Antibody substitutions against a Streptomyces WXG100 protein

The target was a WXG100 family type VII secretion target from Streptomyces: MGMNGADLARLRELASKFDGDANQLQGLITSLQTACNDSGGYWTGGKAQQFRAEWESLKPTFDRFVETLRDAGRAARTNADNIDHATN

The starting antibody Fv, with its heavy chain (HC) and light chain (LC) each numbered sequentially, was: VH: EVQLLESGGGLVQPGGSLRLSCAASGFFFSLYDMGWVRQAPGKGLEWVSSITLVSGRTYYADSVKGRFTISRDNSKNTLYLQMNSLRAEDTAVYYCAKLDYKSGSDAMAYWGQGTLVTVSS VL: DIQMTQSPSSLSASVGDRVTITCRASQYISSYLNWYQQKPGKAPKLLIYSASSLHSGVPSRFSGSGSGTDFTLTISSLQPEDFATYYCQQTRNYPWTFGQGTKVEIK

This is the structural model for those sequences.
Amino acid sequence: MGMNGADLARLRELASKFDGDANQLQGLITSLQTACNDSGGYWTGGKAQQFRAEWESLKPTFDRFVETLRDAGRAARTNADNIDHATN
Amino acid sequence: EVQLLESGGGLVQPGGSLRLSCAASGFFFSLYDMGWVRQAPGKGLEWVSSITLVSGRTYYADSVKGRFTISRDNSKNTLYLQMNSLRAEDTAVYYCAKLDYKSGSDAMAYWGQGTLVTVSS
Amino acid sequence: DIQMTQSPSSLSASVGDRVTITCRASQYISSYLNWYQQKPGKAPKLLIYSASSLHSGVPSRFSGSGSGTDFTLTISSLQPEDFATYYCQQTRNYPWTFGQGTKVEIK
């Protein structure tokens, strides 16, 4: 039943890592979406439209990864909190 | 600049239905969880419902479960609340909120102005 | 469901006073506690998230503390613009719940 204090600290670090990397991925998606939107000002035509459409079709998958990483981080933190509460 | 603009409030009879909309701008809507909070006149805040960014997992307060449906259209940057079987106790200002996820915690960081729903005979 | 109880329900204070508002959860919520400020006729604003973290743009006279079931919002030196109603909110478990509110009035 018992996790020692070092083990709890590592579990909380794992949760923080997932939260932090989820936020970094969100920032990356934001940056790419901004760049794609801006490209309309200098790149037009059928190939440009196809490129932007392909990004729009891919974006939901990346958005889901943000959600998945946050869910994983939350699960790890909930386990750490529950263990901490039960033993302290 | 994050902006949330609720609409669709009004006067409705008990048992009636109403659909609220929240138009979002100033951020990439599909990257954020969203929610509804209501406030009855002269009363405190009550969380009503939340929806996740992509999967659309939904959560409801017990007082509205089975009667209200939250939804989102990411292509229109719009959040919805379908309210059915309305009761007098549903009378409130309804706020749309953008959720920020910080340090593993959800927080309602930005709110709209609210739209008034009145359920009365 | 987790019930959130705020104390006091209302208080009167003078500009410059130290104001303390407490919030008690009916169950363990770790640090999943937010504080909001609401002025009459306006939407709420986030002040504190995760029990003690100051939201961007919020003056440093606001601080939050606590973990588990007992939480405190402190205004170190009350200003005229701080007269408002304050709400705590837990986000540990669905349904998310708010406290009943604390109205801070000018004495």
């Amino acid at each position: 039943m018992g996790m020692n204090g070092a083990d709890l600290a590592r579990l909380r670090e794992l949760a923080s890592k997932f939260d932090g990397d989820a936020n970094q991925l969100q920032g990356l998606i934001t940056s790419l979406q901004t760049a794609c939107n801006d490209s309309g000002g200098y790149w037009t035509g059928g190939k440009a439209q196809q490129f932007r459409a392909e990004w729009e079709s891919l974006k939901p998958t990346f958005d889901r990864f943000v959600e998945t990483l946050r869910d994983a981080g939350r699960a790890a933190r909930t386990n750490a909190d529950n263990i901490d509460h039960a033993t302290n | 600049e994050v902006q949330l603009l609720e609409s669709g409030g009004g006067l409705v009879q008990p048992g009636g239905s109403l659909r609220l909309s929240c138009a979002a701008s100033g951020f990439f809507f599909s990257l954020y969880d969203m929610g509804w909070v209501r406030q009855a006149p002269g009363k405190g805040l009550e969380w009503v419902s939340s929806i996740t960014l992509v999967s659309g997992r939904t959560y409801y307060a017990d007082s509205v479960k089975g009667r209200f449906t939250i939804s989102r259209d990411n292509s229109k940057n719009t959040l919805y609340l379908q309210m059915n079987s309305l009761r007098a106790e549903d009378t409130a200002v309804y706020y749309c909120a953008k959720l920020d996820y910080k340090s593993g915690s959800d927080a309602m960081a930005y709110w709209g102005q609210g739209t008034l729903v009145t359920v009365s005979s | 469901d987790i019930q959130m109880t705020q104390s006091p329900s209302s208080l009167s204070a003078s500009v410059g006073d130290r104001v303390t508002i407490t919030c008690r959860a009916s169950q363990y919520i770790s640090s999943y506690l937010n504080w909001y400020q609401q002025k009459p006729g306006k939407a709420p604003k986030l002040l504190i998230y995760s029990a003690s973290s100051l939201h961007s743009g919020v003056p440093s006279r606001f601080s939050g503390s606590g973990s588990g079931t007992d939480f405190t919002l402190t205004i170190s030196s009350l200003q005229p613009e701080d007269f408002a109603t304050y709400y705590c909110q837990q986000t540990r478990n669905y349904p998310w719940t708010f406290g009943q509110g604390t109205k801070v009035e000018i004495k």

All structures and binding outcomes here were computed, not measured.

The first design, HC Ser55Leu, was predicted to send binding sharply down. In the starting antibody, this CDR-H2 serine hydrogen-bonded to target Glu67 through both its backbone and its hydroxyl. Leucine has no polar group to offer a carboxylate, which may explain the loss, but the variant could not be placed reliably on the target.

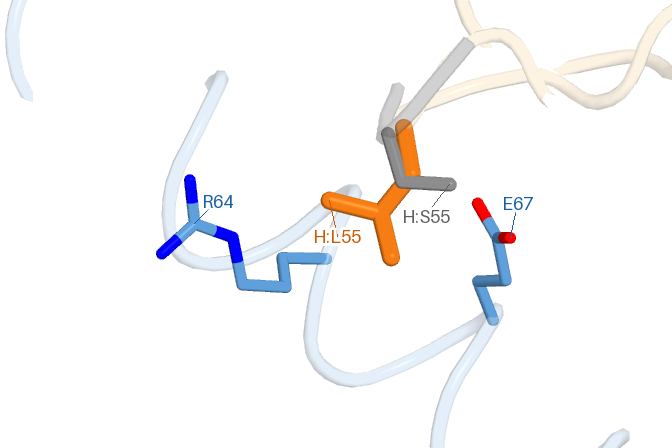
HC Ser55Leu is shown near target Arg64 and Glu67, with the old side chain in gray, the new one in orange and target residues in blue. Dashes in these pictures mark polar contacts in a single prediction; the description keeps to bonds found in a majority of the models.

The HC Leu53Phe variant's predicted affinity sank far below that of the current lead, still the starting antibody. Leu53, also in CDR-H2, lay against target Asp63 and Glu67. A rigid aromatic ring may have fitted this stretch of helix poorly, although modelling gave no dependable complex in which to check.

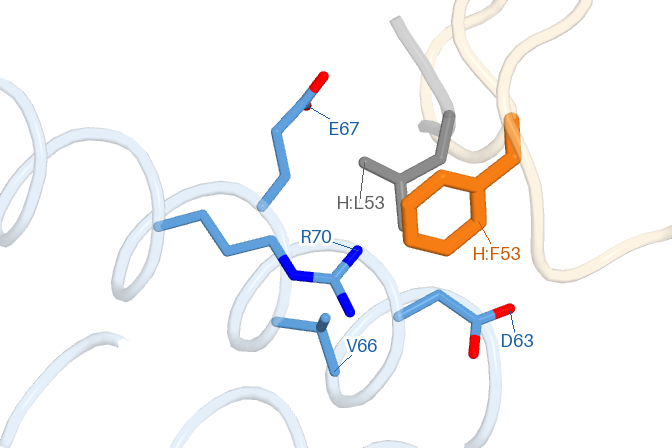
HC Leu53Phe is shown with target Asp63, Val66, Glu67 and Arg70.

The modelled interaction with the HC Thr58Ala variant was essentially unaffected. Neither threonine nor alanine made lasting contact with the target from this CDR-H2 position. The backbone hydrogen bond from HC Val54 to target Glu67 disappeared without apparent cost, and the lead kept its threonine.

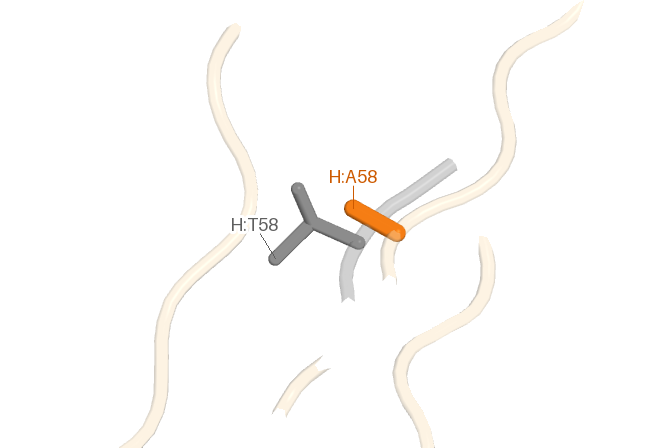
HC Thr58Ala is shown with no target residue close enough to draw.

Judged against the current lead, HC Tyr101Phe conferred no real change in predicted binding. The CDR-H3 tyrosine rested against target Asp19, Arg70 and Arg74, and hydrogen-bonded to Asp19 and the Arg70 backbone. Phenylalanine gave up those bonds and the Arg74 contact but stayed against Asp19 and Arg70, suggesting that the ring mattered more than its hydroxyl. The substitution was not kept.

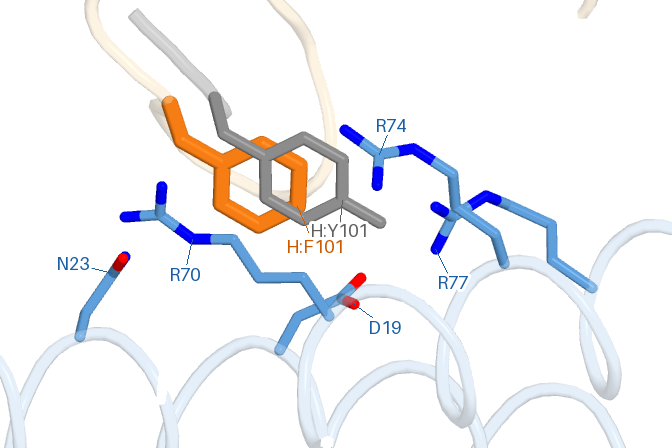
HC Tyr101Phe is shown with target Asp19, Arg70 and Arg74.

For predicted binding, LC Arg92Gln was very harmful. The CDR-L3 arginine had donated a hydrogen bond to target Asn82. Glutamine can also donate such bonds, so the missing property may have been reach, or positive charge near target Asp81. The variant's placement was too uncertain to tell.

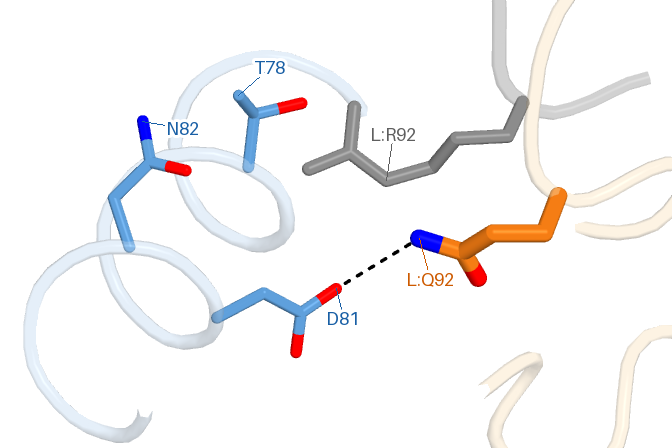
LC Arg92Gln is shown with target Thr78, Asp81 and Asn82.

The LC Tyr28Leu variant was expected to associate less readily than the current lead. Tyr28 in CDR-L1 leaned on target His85, near the end of the target chain. A flat ring plausibly suits a histidine better than a branched aliphatic group does, though no trustworthy model showed where the leucine went.

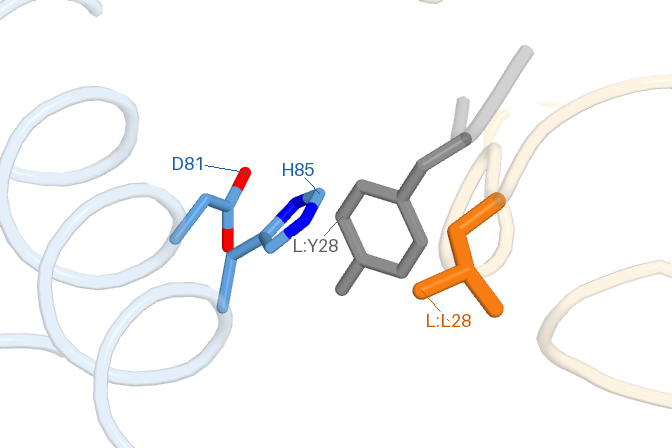
LC Tyr28Leu is shown with target Asp81 and His85.

With HC Val54Ala, predicted binding went up substantially. Valine at this CDR-H2 position touched target Asp63 and Arg64 while its backbone hydrogen-bonded to Glu67. Alanine preserved all of this and also packed against Glu67. Removing valine's branches may have let the loop settle more comfortably on the helix, as a smaller side chain can when space is tight. This design became the current lead, and the next substitutions were made on it.

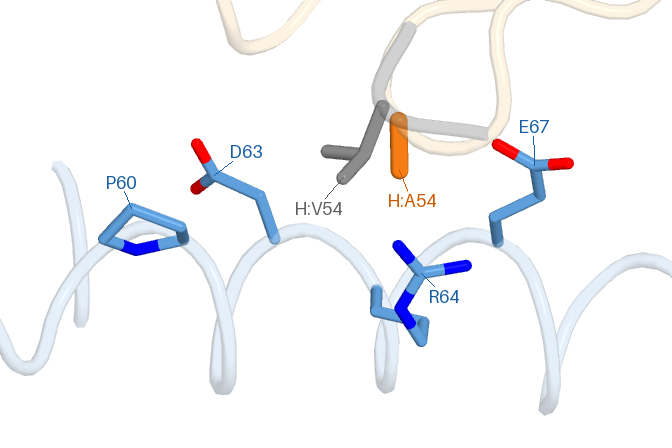
HC Val54Ala is shown with target Asp63, Arg64 and Glu67.

The LC Ser30Lys variant's computed affinity fell well below the current lead's. The CDR-L1 serine sat against target Asp81 and hydrogen-bonded to it. Lysine might seem a natural partner for aspartate, but it is much longer, and target Arg12 and Arg77 were also nearby. Crowding or charge repulsion could have been responsible, though the variant had no reliable binding geometry.

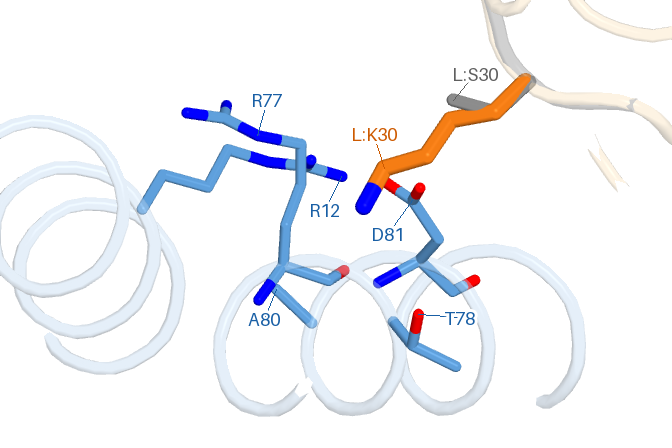
LC Ser30Lys, laid onto the earlier design's pose, is shown with target Arg12, Arg77 and Asp81.

The predicted interaction suffered with HC Leu53Asn. In the current lead, the leucine packed against target Val66 and Glu67, and asparagine exchanged this for a hydrogen bond to the Asp63 backbone. Packing on Glu67 also shifted from HC Ala54 to HC Thr52. Together with the phenylalanine result, this suggested that the site preferred a nonpolar group of leucine's shape, for which a new hydrogen bond was poor compensation.

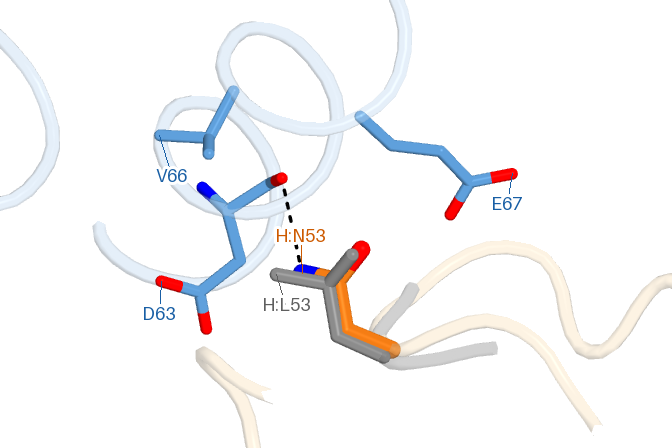
HC Leu53Asn is shown with target Asp63, Val66 and Glu67.

Relative to the current lead, HC Leu31Arg conferred greatly diminished predicted binding. The CDR-H1 leucine lay against target Gln26 and Ile29, with a backbone hydrogen bond to Gln26. Arginine kept that bond and the Ile29 contact, and formed a salt bridge with target Asp63. However, it lost the Gln26 packing and brought its charge close to target Lys59, whose hydrogen bond with HC Ser30 vanished. These costs apparently outweighed the salt bridge, a reminder to consider every charge around a site.

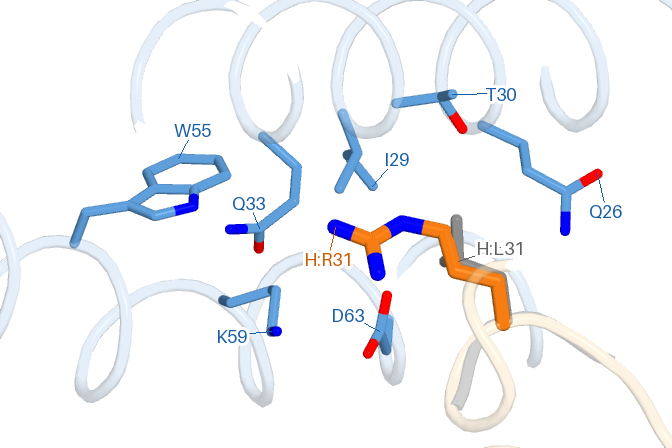
HC Leu31Arg is shown with target Gln26, Ile29, Lys59 and Asp63.

HC Arg57Tyr was strongly detrimental to modelled binding. This CDR-H2 arginine formed salt bridges with target Glu67 and Asp71, despite lying near the positive Arg74. A neutral tyrosine cannot replace that charge pairing, which was the likely cause, although the variant could not be positioned with confidence.

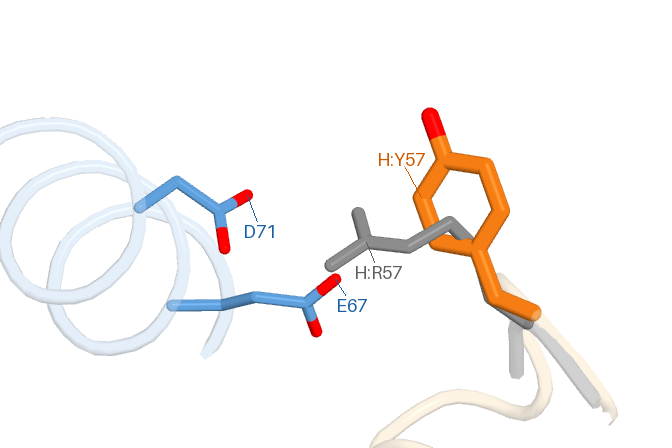
HC Arg57Tyr, laid onto the earlier design's pose, is shown with target Glu67 and Asp71.

The HC Ser103Arg variant was predicted to associate about as readily as the current lead. The CDR-H3 serine only grazed target Asp19 and Arg77, and arginine did no more. A positive charge in the neighbourhood of an aspartate was evidently not enough to produce a salt bridge, and serine was retained.

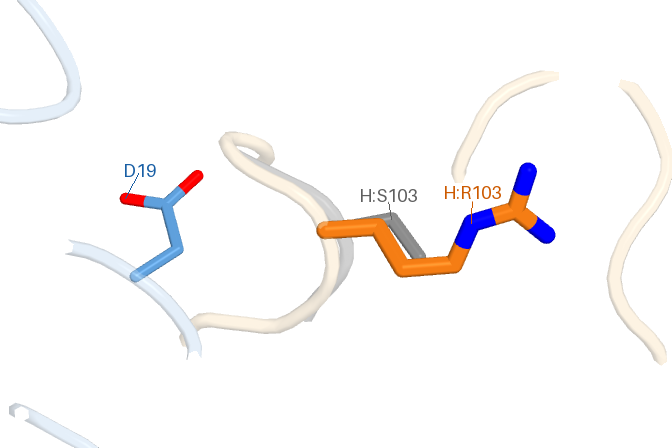
HC Ser103Arg is shown with target Asp19.

When LC Tyr32Gln was applied, predicted binding stayed flat. The CDR-L1 tyrosine had rested on target Arg77, whereas glutamine found no persistent partner. LC Ser30 lost its hydrogen bond to target Asp81, and LC Arg92 traded its bond to Asn82 for a salt bridge with Asp81. That rearrangement may have offset the losses, and it implied that the Asn82 bond alone did not explain the value of Arg92. The lead was unchanged.

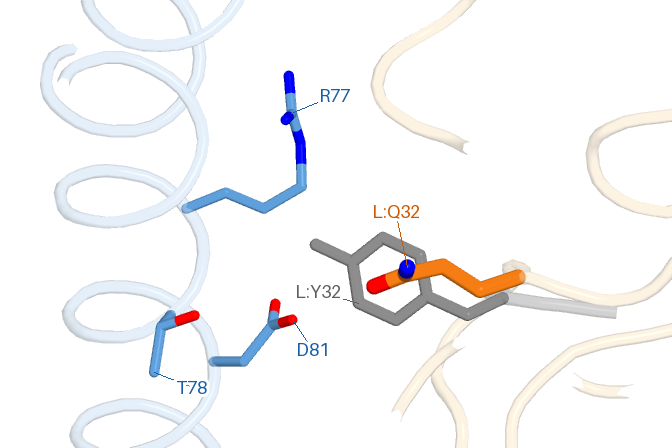
LC Tyr32Gln is shown with target Arg77, Thr78 and Asp81.

The HC Ala54Pro variant's expected affinity dropped far below the current lead's. Alanine fitted against target Asp63, Arg64 and Glu67, with its backbone hydrogen-bonded to Glu67. Proline lacks a backbone NH and restricts loop shape while adding bulk. Any of these could have disturbed a close fit, but no convincing complex emerged to distinguish them.

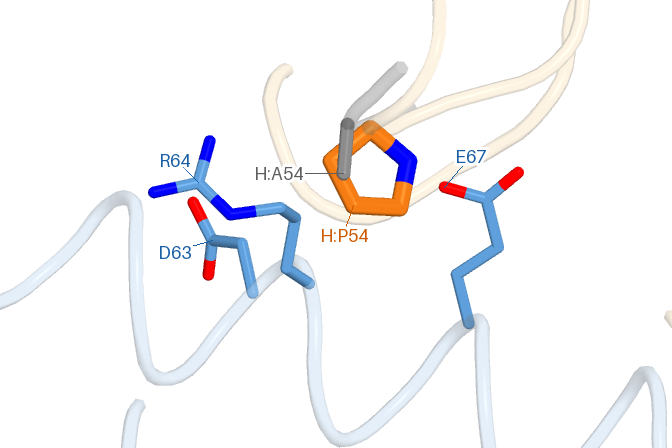
HC Ala54Pro is shown with target Asp63, Arg64 and Glu67.

The computed interaction suffered badly with HC Tyr32Arg. This CDR-H1 tyrosine packed against target Gln26, and arginine replaced the packing with a hydrogen bond to the same residue. In the neighbouring loop, HC Ala54 lost its backbone bond to target Glu67. The ring may have supplied both contact surface and support for the loops, though these modest changes did not fully explain so large a drop.

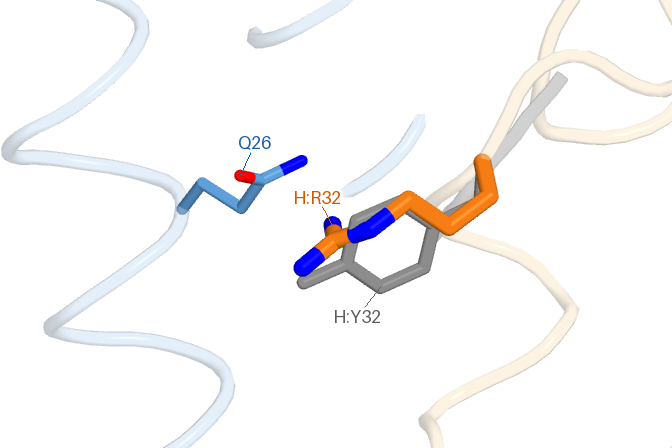
HC Tyr32Arg is shown with target Gln26.

Compared with the current lead, HC Gly104Lys conferred weaker predicted binding. The CDR-H3 glycine only brushed target Asp19 and Arg77. Lysine packed against Arg77, putting like charges together, and HC Tyr101 stopped packing on Asp19. HC Arg57 was no longer close to target Arg74, but any relief there seemed too small to cover the new repulsion and lost packing.

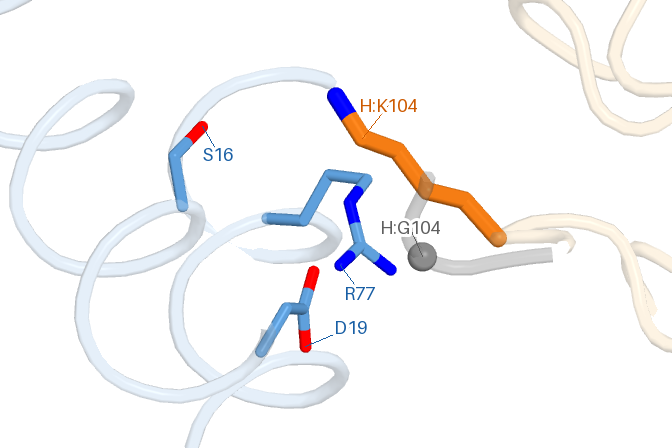
HC Gly104Lys is shown with target Ser16, Asp19 and Arg77.

For predicted binding, HC Ser55Tyr was beneficial. Tyrosine gave up serine's side-chain hydrogen bond to target Glu67 but kept the backbone one, packed against Arg64 and Glu67, and reached Thr68 with a new hydrogen bond. Elsewhere, Glu67 packing passed from HC Ala54 to HC Thr52, HC Arg57 was no longer near target Arg74, and HC Asp106 lost its salt bridge to that residue. Tyrosine's combination of a broad ring and a polar tip probably accounted for the gain. Leucine had offered neither, although it was tried beside Val54 and not Ala54. This design became the lead.

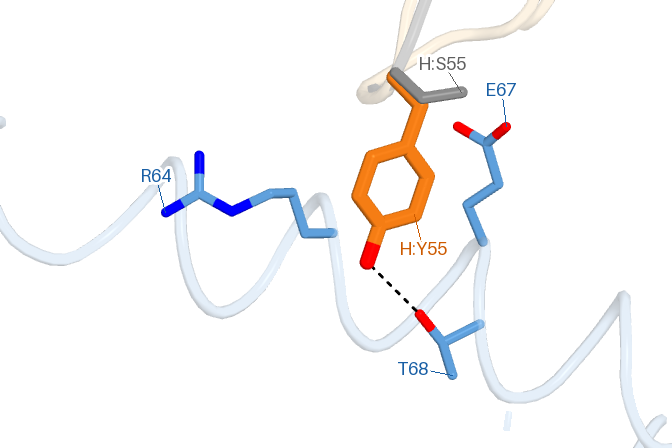
HC Ser55Tyr is shown with target Arg64, Glu67 and Thr68.

The best design overall was HC Val54Ala + HC Ser55Tyr. It was predicted to bind far better than the starting antibody, with moderate confidence in its modelled interface.

Its sequence was: VH: EVQLLESGGGLVQPGGSLRLSCAASGFFFSLYDMGWVRQAPGKGLEWVSSITLAYGRTYYADSVKGRFTISRDNSKNTLYLQMNSLRAEDTAVYYCAKLDYKSGSDAMAYWGQGTLVTVSS VL: DIQMTQSPSSLSASVGDRVTITCRASQYISSYLNWYQQKPGKAPKLLIYSASSLHSGVPSRFSGSGSGTDFTLTISSLQPEDFATYYCQQTRNYPWTFGQGTKVEIK

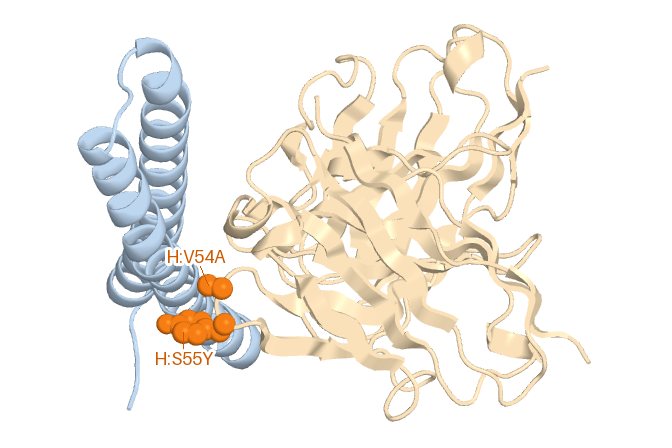
The whole final complex is shown with the target in pale blue, the binder in pale orange and the side chains of HC Val54Ala + HC Ser55Tyr as orange spheres.

Against this helical target, the predictions favored a close fit between CDR-H2 and the stretch from target Asp63 to Asp71, centred on Glu67. On the HC, that meant leucine at 53, a small alanine at 54, a tyrosine at 55 reaching target Thr68, and arginine at 57 to pair with the acidic side chains. They also favored HC Leu31 and Tyr32 against target Gln26, and a ring at HC 101, with or without its hydroxyl. On the LC, they preferred Tyr28 at target His85, the small polar Ser30 near Asp81, and Arg92 near Asp81 and Asn82. HC 58, HC 103 and LC 32 each tolerated the substitution tried.

The predictions argued against proline at HC 54, leucine at HC 55, phenylalanine at HC 53, and long positive side chains beside target Lys59 or Arg77. They also disfavored giving up packing at HC 31, 32 or 53 in exchange for a new hydrogen bond or salt bridge.